# Nanobody mutations against a cyanobacterial cAMP-binding protein

The target is a cAMP-binding protein from Cyanobacteriota.

Target sequence: MTQYKHEDRNHNREAQGLHPLDAIASDCPDRPTVKGETGNPSRALIKYAHSAQILTQLNSGQLFVVDSRRRCGLIVYKRFHAEFVGPGAAVGGIFDIECQQTIPVGDLVLLYPESYEERQKAFAIRRHWIRLMEQLTEQPVSLHRTQMLLTQFQHYFDRETVIRLPDEAIARLVGVLPQTVRTIRRLEQKSPVTVAVG

Starting nanobody, numbered sequentially along the chain: EVQLVESGGGLVQPGGSLRLSCAASGRTSSLFAMGWFRQAPGKGRELVASIYLTTGYTYYPDSVEGRFTISRDNAKRMVYLQMNSLRAEDTAVYYCAASKTFFREDEYDYWGQGTQVTVSS

This is the structural model for those sequences.
């Protein structure tokens, strides 16, 4: 029996929904570690290894936040491109109405945003990631854009994680053909010295 | 090439304020972010503020949250650090740094030579 009629006597009522989420969040066996580390007694933590599970949740209209304490992210396919949803960013809801496929990157953990403030911060961070990726795609040379993205992903995520990403995912992120990505990946595997490309 | 030149360091009393400036020159269009780091004697270098140049998104560690404010003027290619309510533990060499990466990292690609900030009575 939930106690909806007890009004706590503390100062702010907008964050009062934290307690009901405890019961919902406790069922997932894939949760990374006991994570009330943020001071919330029962933040729901969802660890995803499979794109099908994530897509199902997003298609139900669920809003999530990419955990900002881990090196992880989510690639979201849209009609003609993809977006990288990085740490701290909102995913789902109004941002991802047209989501066609998702590809987890790194040790992905998705959190339920529990307050208005958490949602607003996550929305701002999502717009931030969108604009960062736009800045990258403004680079004029398609081989250069592809190299820049791959280099940054390899530095941030481990090499195995990036190798497993489909060529099409990278191509959609930076606006190139998949064969451009394939060519770059082959060159990087065979050459210990990066060729200077202006 | 990107060159960074800091200014505005000096001696200030506890509780006082100081504003650091960082002028960036060269091929600055390749930069995603700039930040301020500090290094006290015998300690490691730590980030105290960062800002993404295109979006204006900022980050602060807890130790300076609410006291330090980073800002940018892209037209002048300047980044500023406003430091208020200064404490003795803020005494350090402050470095401006710039990054060609869009992930937040501990390692930045370009660094200034640093400016000393000393907080003492």
């Amino acid at each position: 029996m939930t106690q909806y009629k007890h009004e706590d006597r503390n100062h702010n009522r907008e964050a009062q929904g934290l307690h009901p989420l405890d019961a919902i969040a406790s069922d997932c066996p894939d949760r990374p570690t006991v994570k009330g580390e943020t001071g919330n007694p029962s933040r729901a933590l969802i660890k995803y290894a499979h794109s099908a599970q994530i897509l199902t949740q997003l298609n139900s209209g669920q809003l999530f936040v990419v955990d900002s304490r881990r090196r992880c992210g989510l690639i979201v396919y849209k009609r003609f491109h993809a977006e990288f949803v990085g740490p701290g960013a909102a995913v789902g809801g109004i941002f991802d109405i047209e989501c066609q496929q998702t590809i987890p990157v790194g040790d992905l953990v998705l959190l339920y945003p529990e307050s208005y403030e958490e949602r607003q911060k996550a929305f701002a961070i999502r717009r931030h990631w969108i604009r960062l990726m736009e800045q990258l795609t403004e680079q004029p040379v398609s081989l250069h854009r592809t190299q820049m993205l791959l280099t940054q992903f390899q530095h941030y995520f481990d090499r195995e994680t990036v190798i497993r990403l489909p060529d099409e995912a990278i191509a959609r992120l930076v606006g190139v053909l998949p064969q451009t990505v394939r060519t770059i990946r082959r060159l990087e595997q065979k050459s210990p010295v990066t060729v200077a490309v202006g | 090439e990107v060159q960074l030149v800091e200014s505005g360091g000096g001696l200030v009393q506890p509780g006082g304020s100081l504003r650091l400036s960082c002028a960036a020159s060269g091929r600055t269009s390749s930069l995603f972010a700039m930040g301020w780091f500090r290094q006290a004697p015998g300690k490691g270098r730590e980030l105290v503020a960062s800002i993404y140049l295109t979006t204006g998104y900022t980050y602060y560690p807890d130790s300076v949250e609410g006291r330090f404010t980073i800002s940018r003027d892209n037209a002048k290619r300047m980044v500023y650090l406003q430091m208020n309510s200064l404490r003795a533990e803020d005494t350090a060499v402050y470095y401006c740094a710039a990054s060609k990466t869009f992930f937040r990292e501990d390692e930045y690609d370009y660094w200034g030579q640093g400016t000393q900030v000393t907080v003492s009575s």

All structures and outcomes here come from a structural model and, however plausible, have not been tested by experiment.

## Step 1: L31S

The nanobody's L31, in CDR1, made a backbone hydrogen bond to target Q135. With serine there, predicted affinity fell sharply. S31 kept no stable contact, the nanobody moved, and its F32 lost target L132 and L136, although its D106 gained a salt bridge to target R71. Serine offers the same backbone, so the leucine side chain probably helped hold the loop in place.

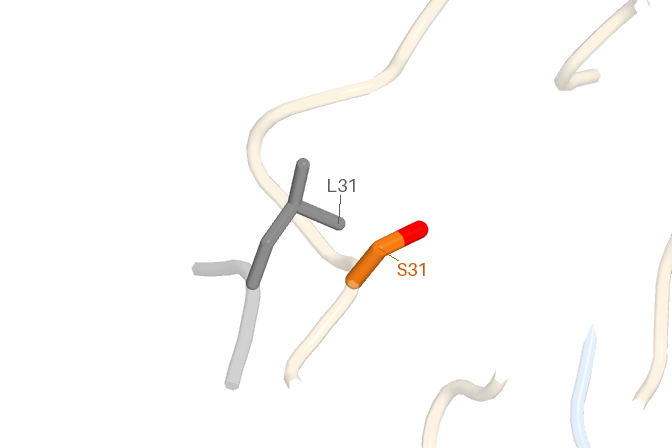
L31S, with no target residue near enough to draw; throughout the close-ups, old side chains are gray, new ones orange and target residues blue. In every panel, a dashed line is a polar contact in that particular model; a bond that most other predictions lack is treated as absent in the text.

## Step 2: F102E

F102, in CDR3, lay against target W129, L132, M133, L136, L149, Q152 and F153, with a backbone hydrogen bond to Q152. Glutamate was expected to hurt badly. The model could no longer place the nanobody reliably, presumably because burying a charge among such greasy helical side chains is costly.

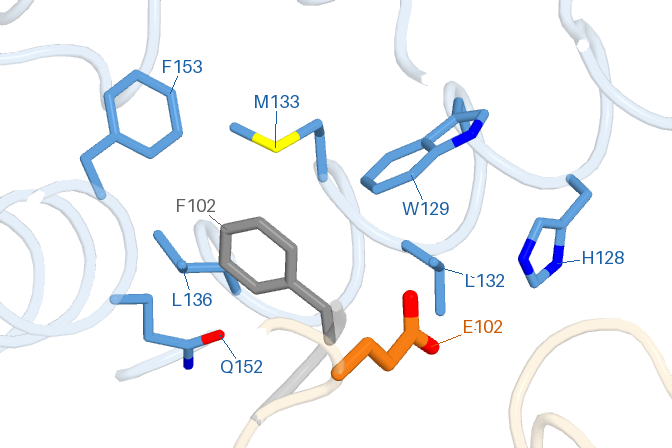
F102E, overlaid on the incumbent's pose, with target W129, L132, M133, L136 and F153.

## Step 3: Y52T

The ring of Y52, in CDR2, rested on target H128 and L132. Threonine brought a steep fall in predicted affinity and left the binding mode uncertain. A short, branched side chain probably could not cover the same stretch of helix.

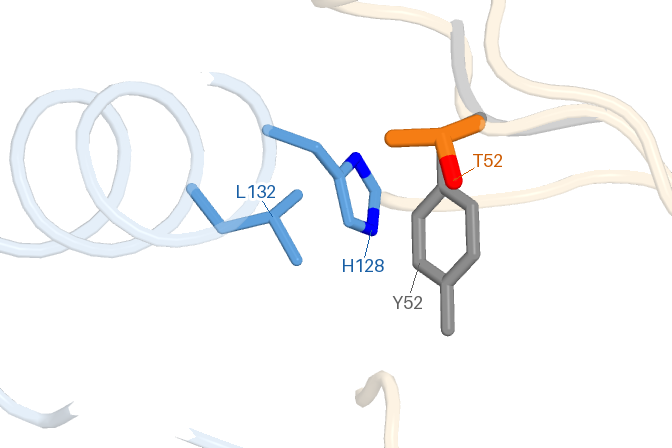
Y52T, overlaid on the incumbent's pose, with target H128 and L132.

## Step 4: T54N

T54, also in CDR2, hydrogen-bonded to target Q135 and, through a backbone bond, to R131. Asparagine left predicted affinity about level. In an adjusted pose, N54 lost the R131 bond but still bonded to Q135 and leaned against it, which may have been all this position needed.

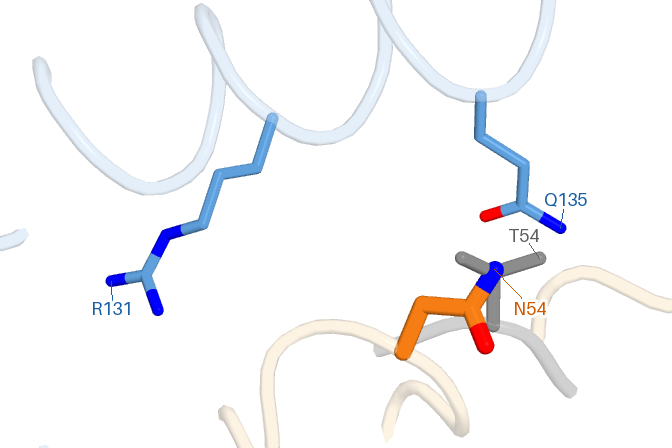
T54N beside target R131 and Q135.

## Step 5: E105L

E105, in CDR3, formed a salt bridge with target R71. Leucine was expected to hurt. It found no lasting partner, and as the nanobody shifted, its R104 came close to the like-charged R71 while F32, T101 and F102 each lost some packing. Either the rearrangement or the loss of a polar side chain could have been responsible.

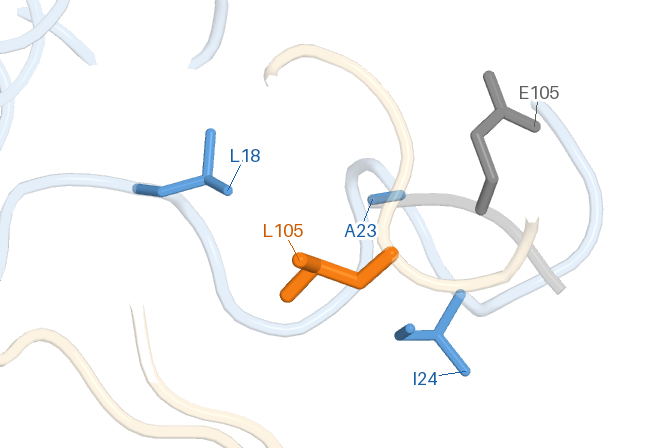
E105L, with the incumbent overlaid on the new pose, near target L18, A23 and I24.

## Step 6: T54S

Serine removed the methyl group from the nanobody's T54, the partner of target R131 and Q135. Predicted affinity hardly changed. S54 kept only the Q135 bond, and the nanobody's F32 slipped off target L132. As with asparagine, a small polar group able to reach Q135 seemed sufficient.

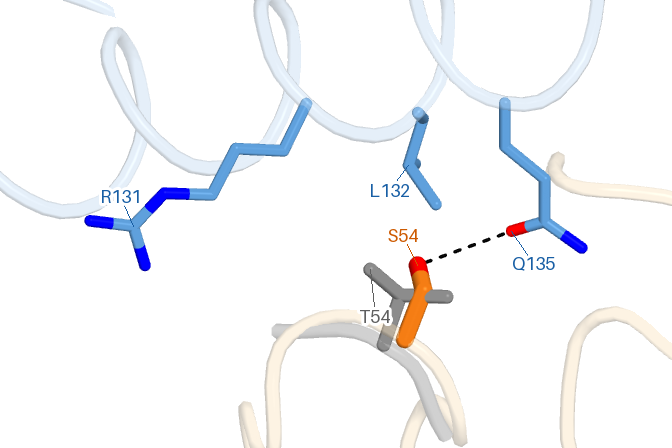
T54S with target R131, L132 and Q135.

## Step 7: F102Q

This mutation put a neutral amide in place of the CDR3 ring that nestled among target W129, L132, M133 and L136. Predicted affinity dropped steeply, and no dependable pose emerged. Charge alone therefore could not explain the glutamate result: both mutations probably failed by taking a large hydrophobic ring out of a hydrophobic site.

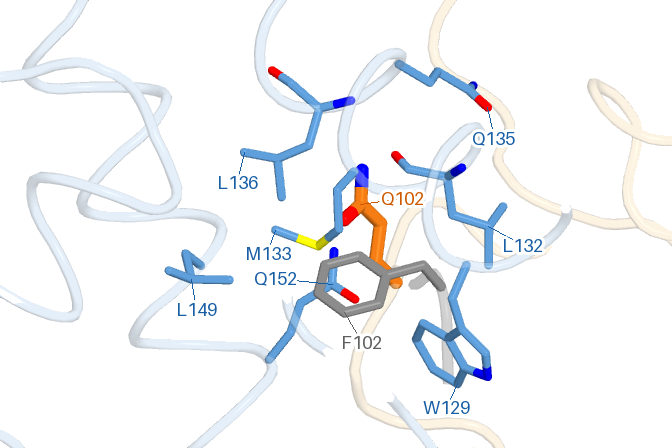
F102Q, overlaid on the incumbent's pose, with target W129, L132, M133, L136 and Q152.

## Step 8: T101L

T101, in CDR3, touched target Q152. With leucine, predicted affinity rose, and this design became the incumbent. L101 kept Q152 and also reached target H155, although the accompanying shift cost the nanobody's F102 its contact with target F153. The longer nonpolar side chain probably helped by covering more of that helix.

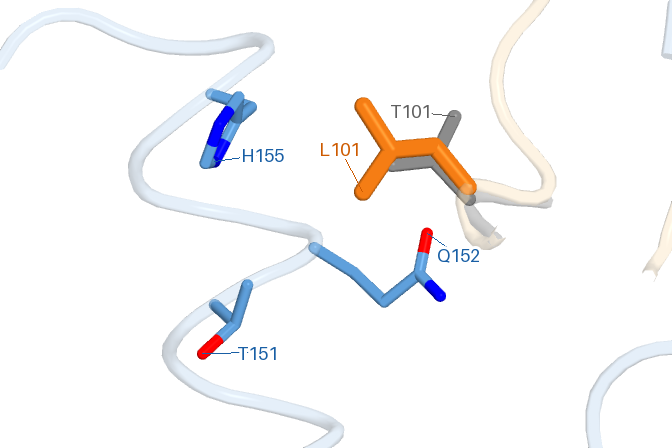
T101L, with the previous design overlaid on the new pose, beside target T151, Q152 and H155.

## Step 9: R104M

In the incumbent, now carrying L101, the CDR3 residue R104 only grazed target Y156. Methionine made no appreciable difference to predicted affinity. The pose moved and M104 held no consistent contact, suggesting that this position contributed little with either side chain.

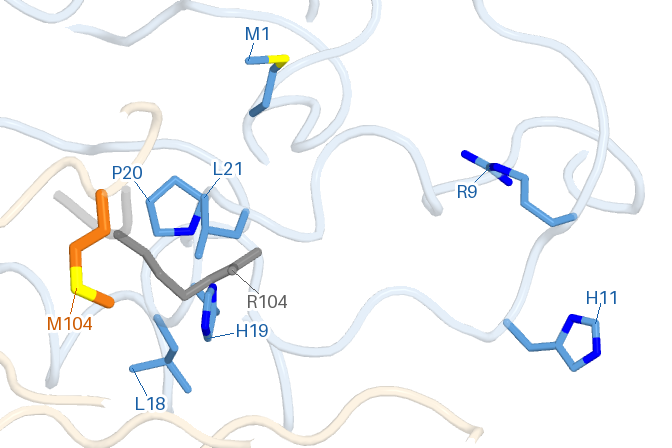
R104M near target R9, H11, L18, H19 and L21.

## Step 10: T55E

T55, in CDR2, hydrogen-bonded to target H128 and sat against both H128 and R131. Glutamate was expected to hurt severely. E55 kept the same contacts in a shifted pose, so they did not explain the loss. A longer, charged side chain may have been awkward to accommodate, even with an arginine nearby.

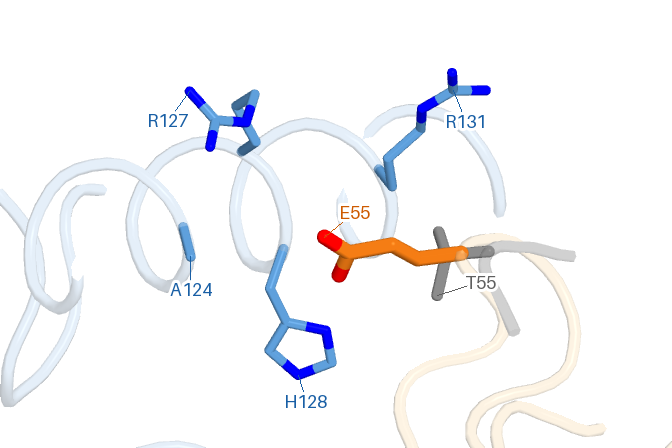
T55E with target A124, R127, H128 and R131.

## Step 11: F103M

F103, in CDR3, occupied a largely aromatic pocket formed by target F84, W129, Q152, F153, Y156 and F157. Predicted affinity fell a long way with methionine. The nanobody moved, yet M103 still touched all the same residues. A thin, flexible chain probably could not match the fit of a flat ring against other rings.

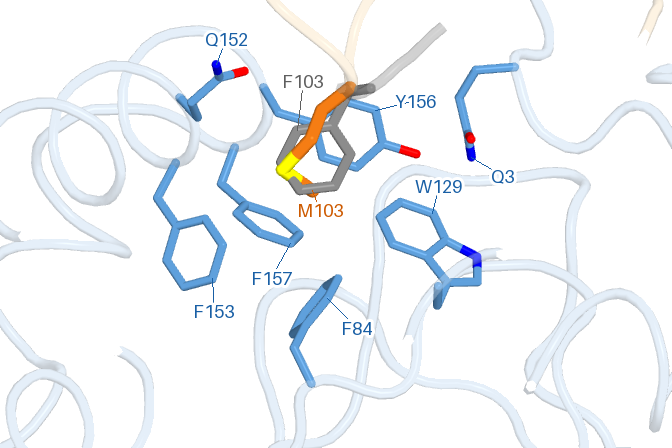
F103M among target F84, W129, Q152, F153, Y156 and F157.

## Step 12: F103I

Isoleucine was next to replace the nanobody's F103 in that aromatic pocket. The result was a large fall in predicted affinity. I103 reached only target W129, F153 and Y156, and in the altered pose the nanobody's E105 lost its salt bridge to target R71. Hydrophobicity without the ring's size and shape appeared insufficient.

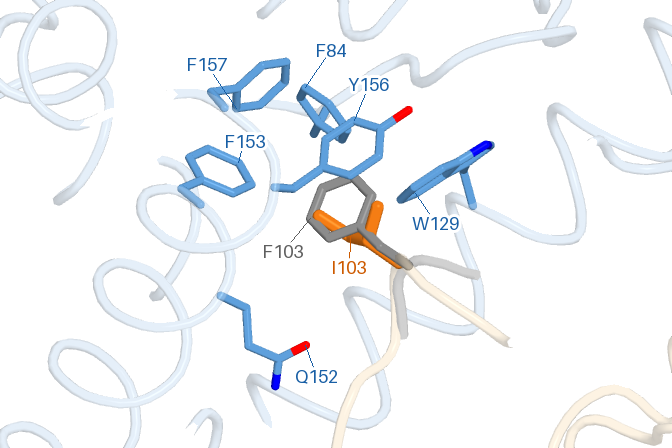
F103I with target F84, W129, Q152, F153, Y156 and F157.

## Step 13: E105R

Arginine reversed the charge of the nanobody's E105, which in this incumbent paired with target R71 and touched Y156. Predicted affinity held roughly steady. R105 sat near R71 despite their like charges, while a shift let the nanobody's Y57 touch target A124 and hydrogen-bond to its backbone, perhaps in compensation. The salt bridge thus looked dispensable. Leucine may have hurt because the position prefers a polar residue, though it was tried before T101L.

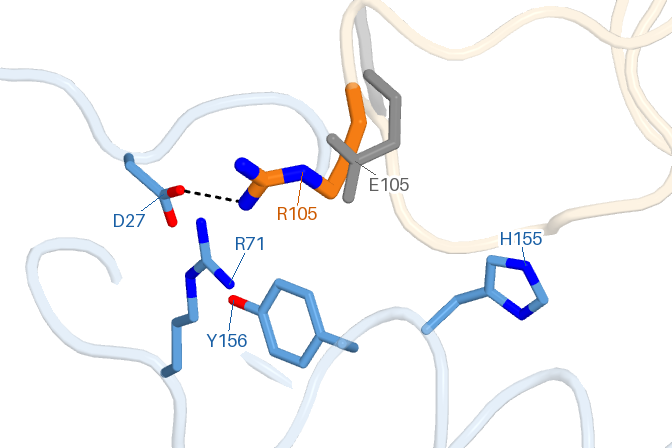
E105R, with the incumbent overlaid on the new pose, near target D27, R71, H155 and Y156.

## Step 14: Y57F

Y57, in CDR2, lay against target I125 and H128. Removing its hydroxyl was expected to help, and the mutation joined T101L in a new incumbent. F57 retained both contacts and added target A124 as the pose adjusted. The less polar ring probably settled more easily against the nonpolar A124 and I125.

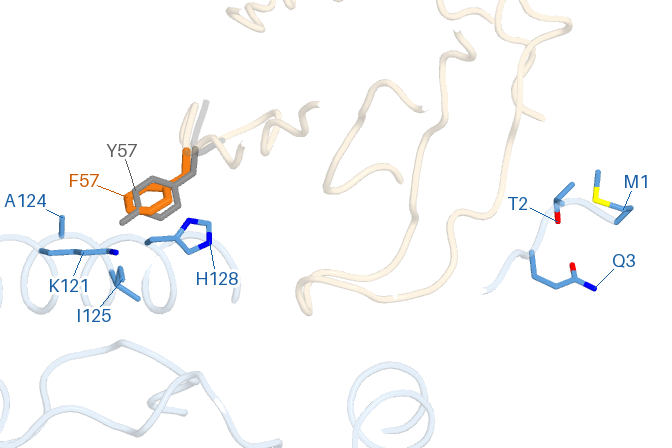
Y57F with target K121, A124, I125 and H128.

## Step 15: F103T

Threonine put a small, polar side chain where the nanobody's F103 had met target F84, W129, F153 and their neighbours. Predicted affinity plunged, and the model gave no trustworthy placement. As with methionine and isoleucine, the likely cause was the missing ring, here with even less bulk to replace it.

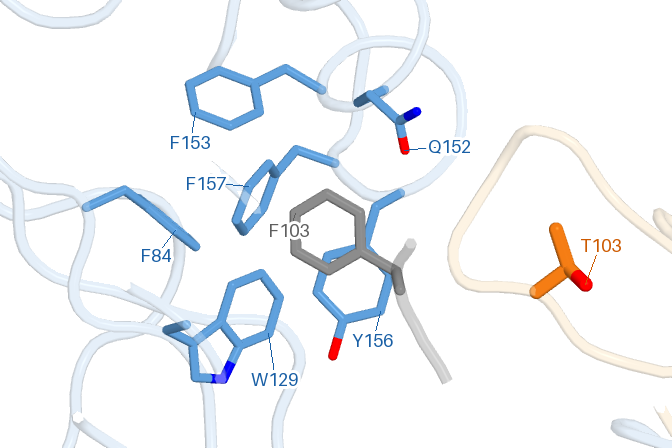
F103T, overlaid on the incumbent's pose, with target F84, W129, F153, Y156 and F157.

## Step 16: Y59V

Y59, in CDR2, had no persistent contact with the target. Valine lowered predicted affinity. V59 touched target H6 in a changed pose, but that new contact did not account for the loss. The tyrosine may have been supporting the nanobody's own binding surface.

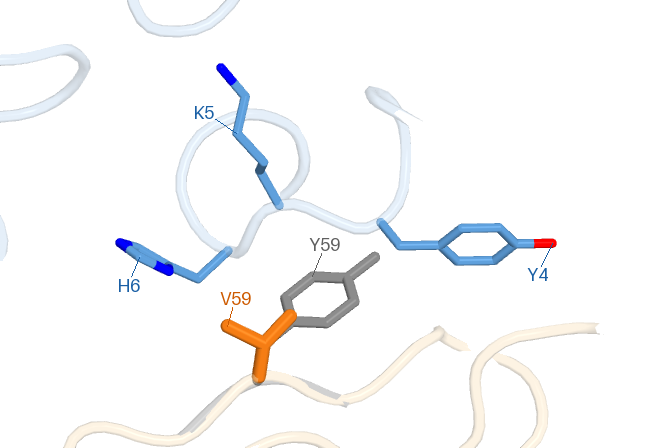
Y59V, with the incumbent overlaid on the new pose, near target Y4, K5 and H6.

## The resulting design

The best design carried T101L and Y57F. Its predicted affinity was far above that of the starting nanobody, and its interface was modelled with confidence.

Final sequence: EVQLVESGGGLVQPGGSLRLSCAASGRTSSLFAMGWFRQAPGKGRELVASIYLTTGFTYYPDSVEGRFTISRDNAKRMVYLQMNSLRAEDTAVYYCAASKLFFREDEYDYWGQGTQVTVSS

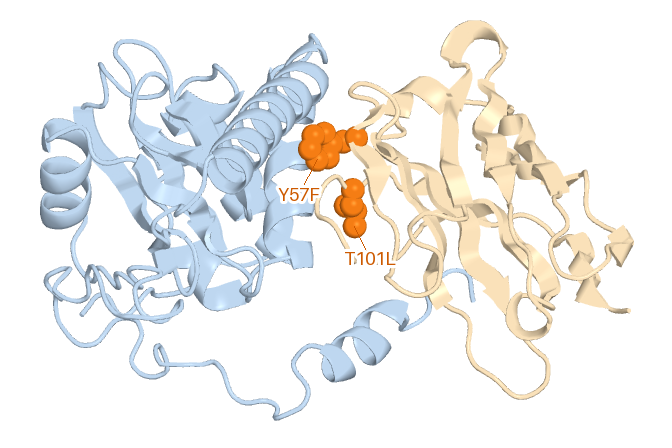
The whole final complex, with the target pale blue, the nanobody pale orange and the mutated side chains at positions 57 and 101 as orange spheres.

## What this target wants from a binder

The predictions favored a pair of phenylalanines in CDR3: F102 against the hydrophobic face formed by target W129, L132, M133 and L136, and F103 in the pocket lined by target F84, W129, F153, Y156 and F157. Polar replacements were strongly disfavored at both, as were nonaromatic hydrophobic ones at 103. Other aromatic residues were not tried. Beside them, leucine was preferred to threonine at 101, spanning target Q152 and H155.

Along the target helix from A124 to L136, the model favored the nanobody's Y52 over H128 and L132, its T55 bonded to H128, and phenylalanine at 57 against A124 and I125. Position 54 accepted threonine, serine or asparagine, each bonding to target Q135. In CDR1, F32 covered target L132, Q135 and L136 but was never mutated.

Nanobody position 104 tolerated methionine, and 105 tolerated either charge, though leucine there was expected to hurt. The predictions also argued against glutamate at 55 and against shrinking Y52, L31 or Y59, even though the last two showed no steady side-chain contact with the target.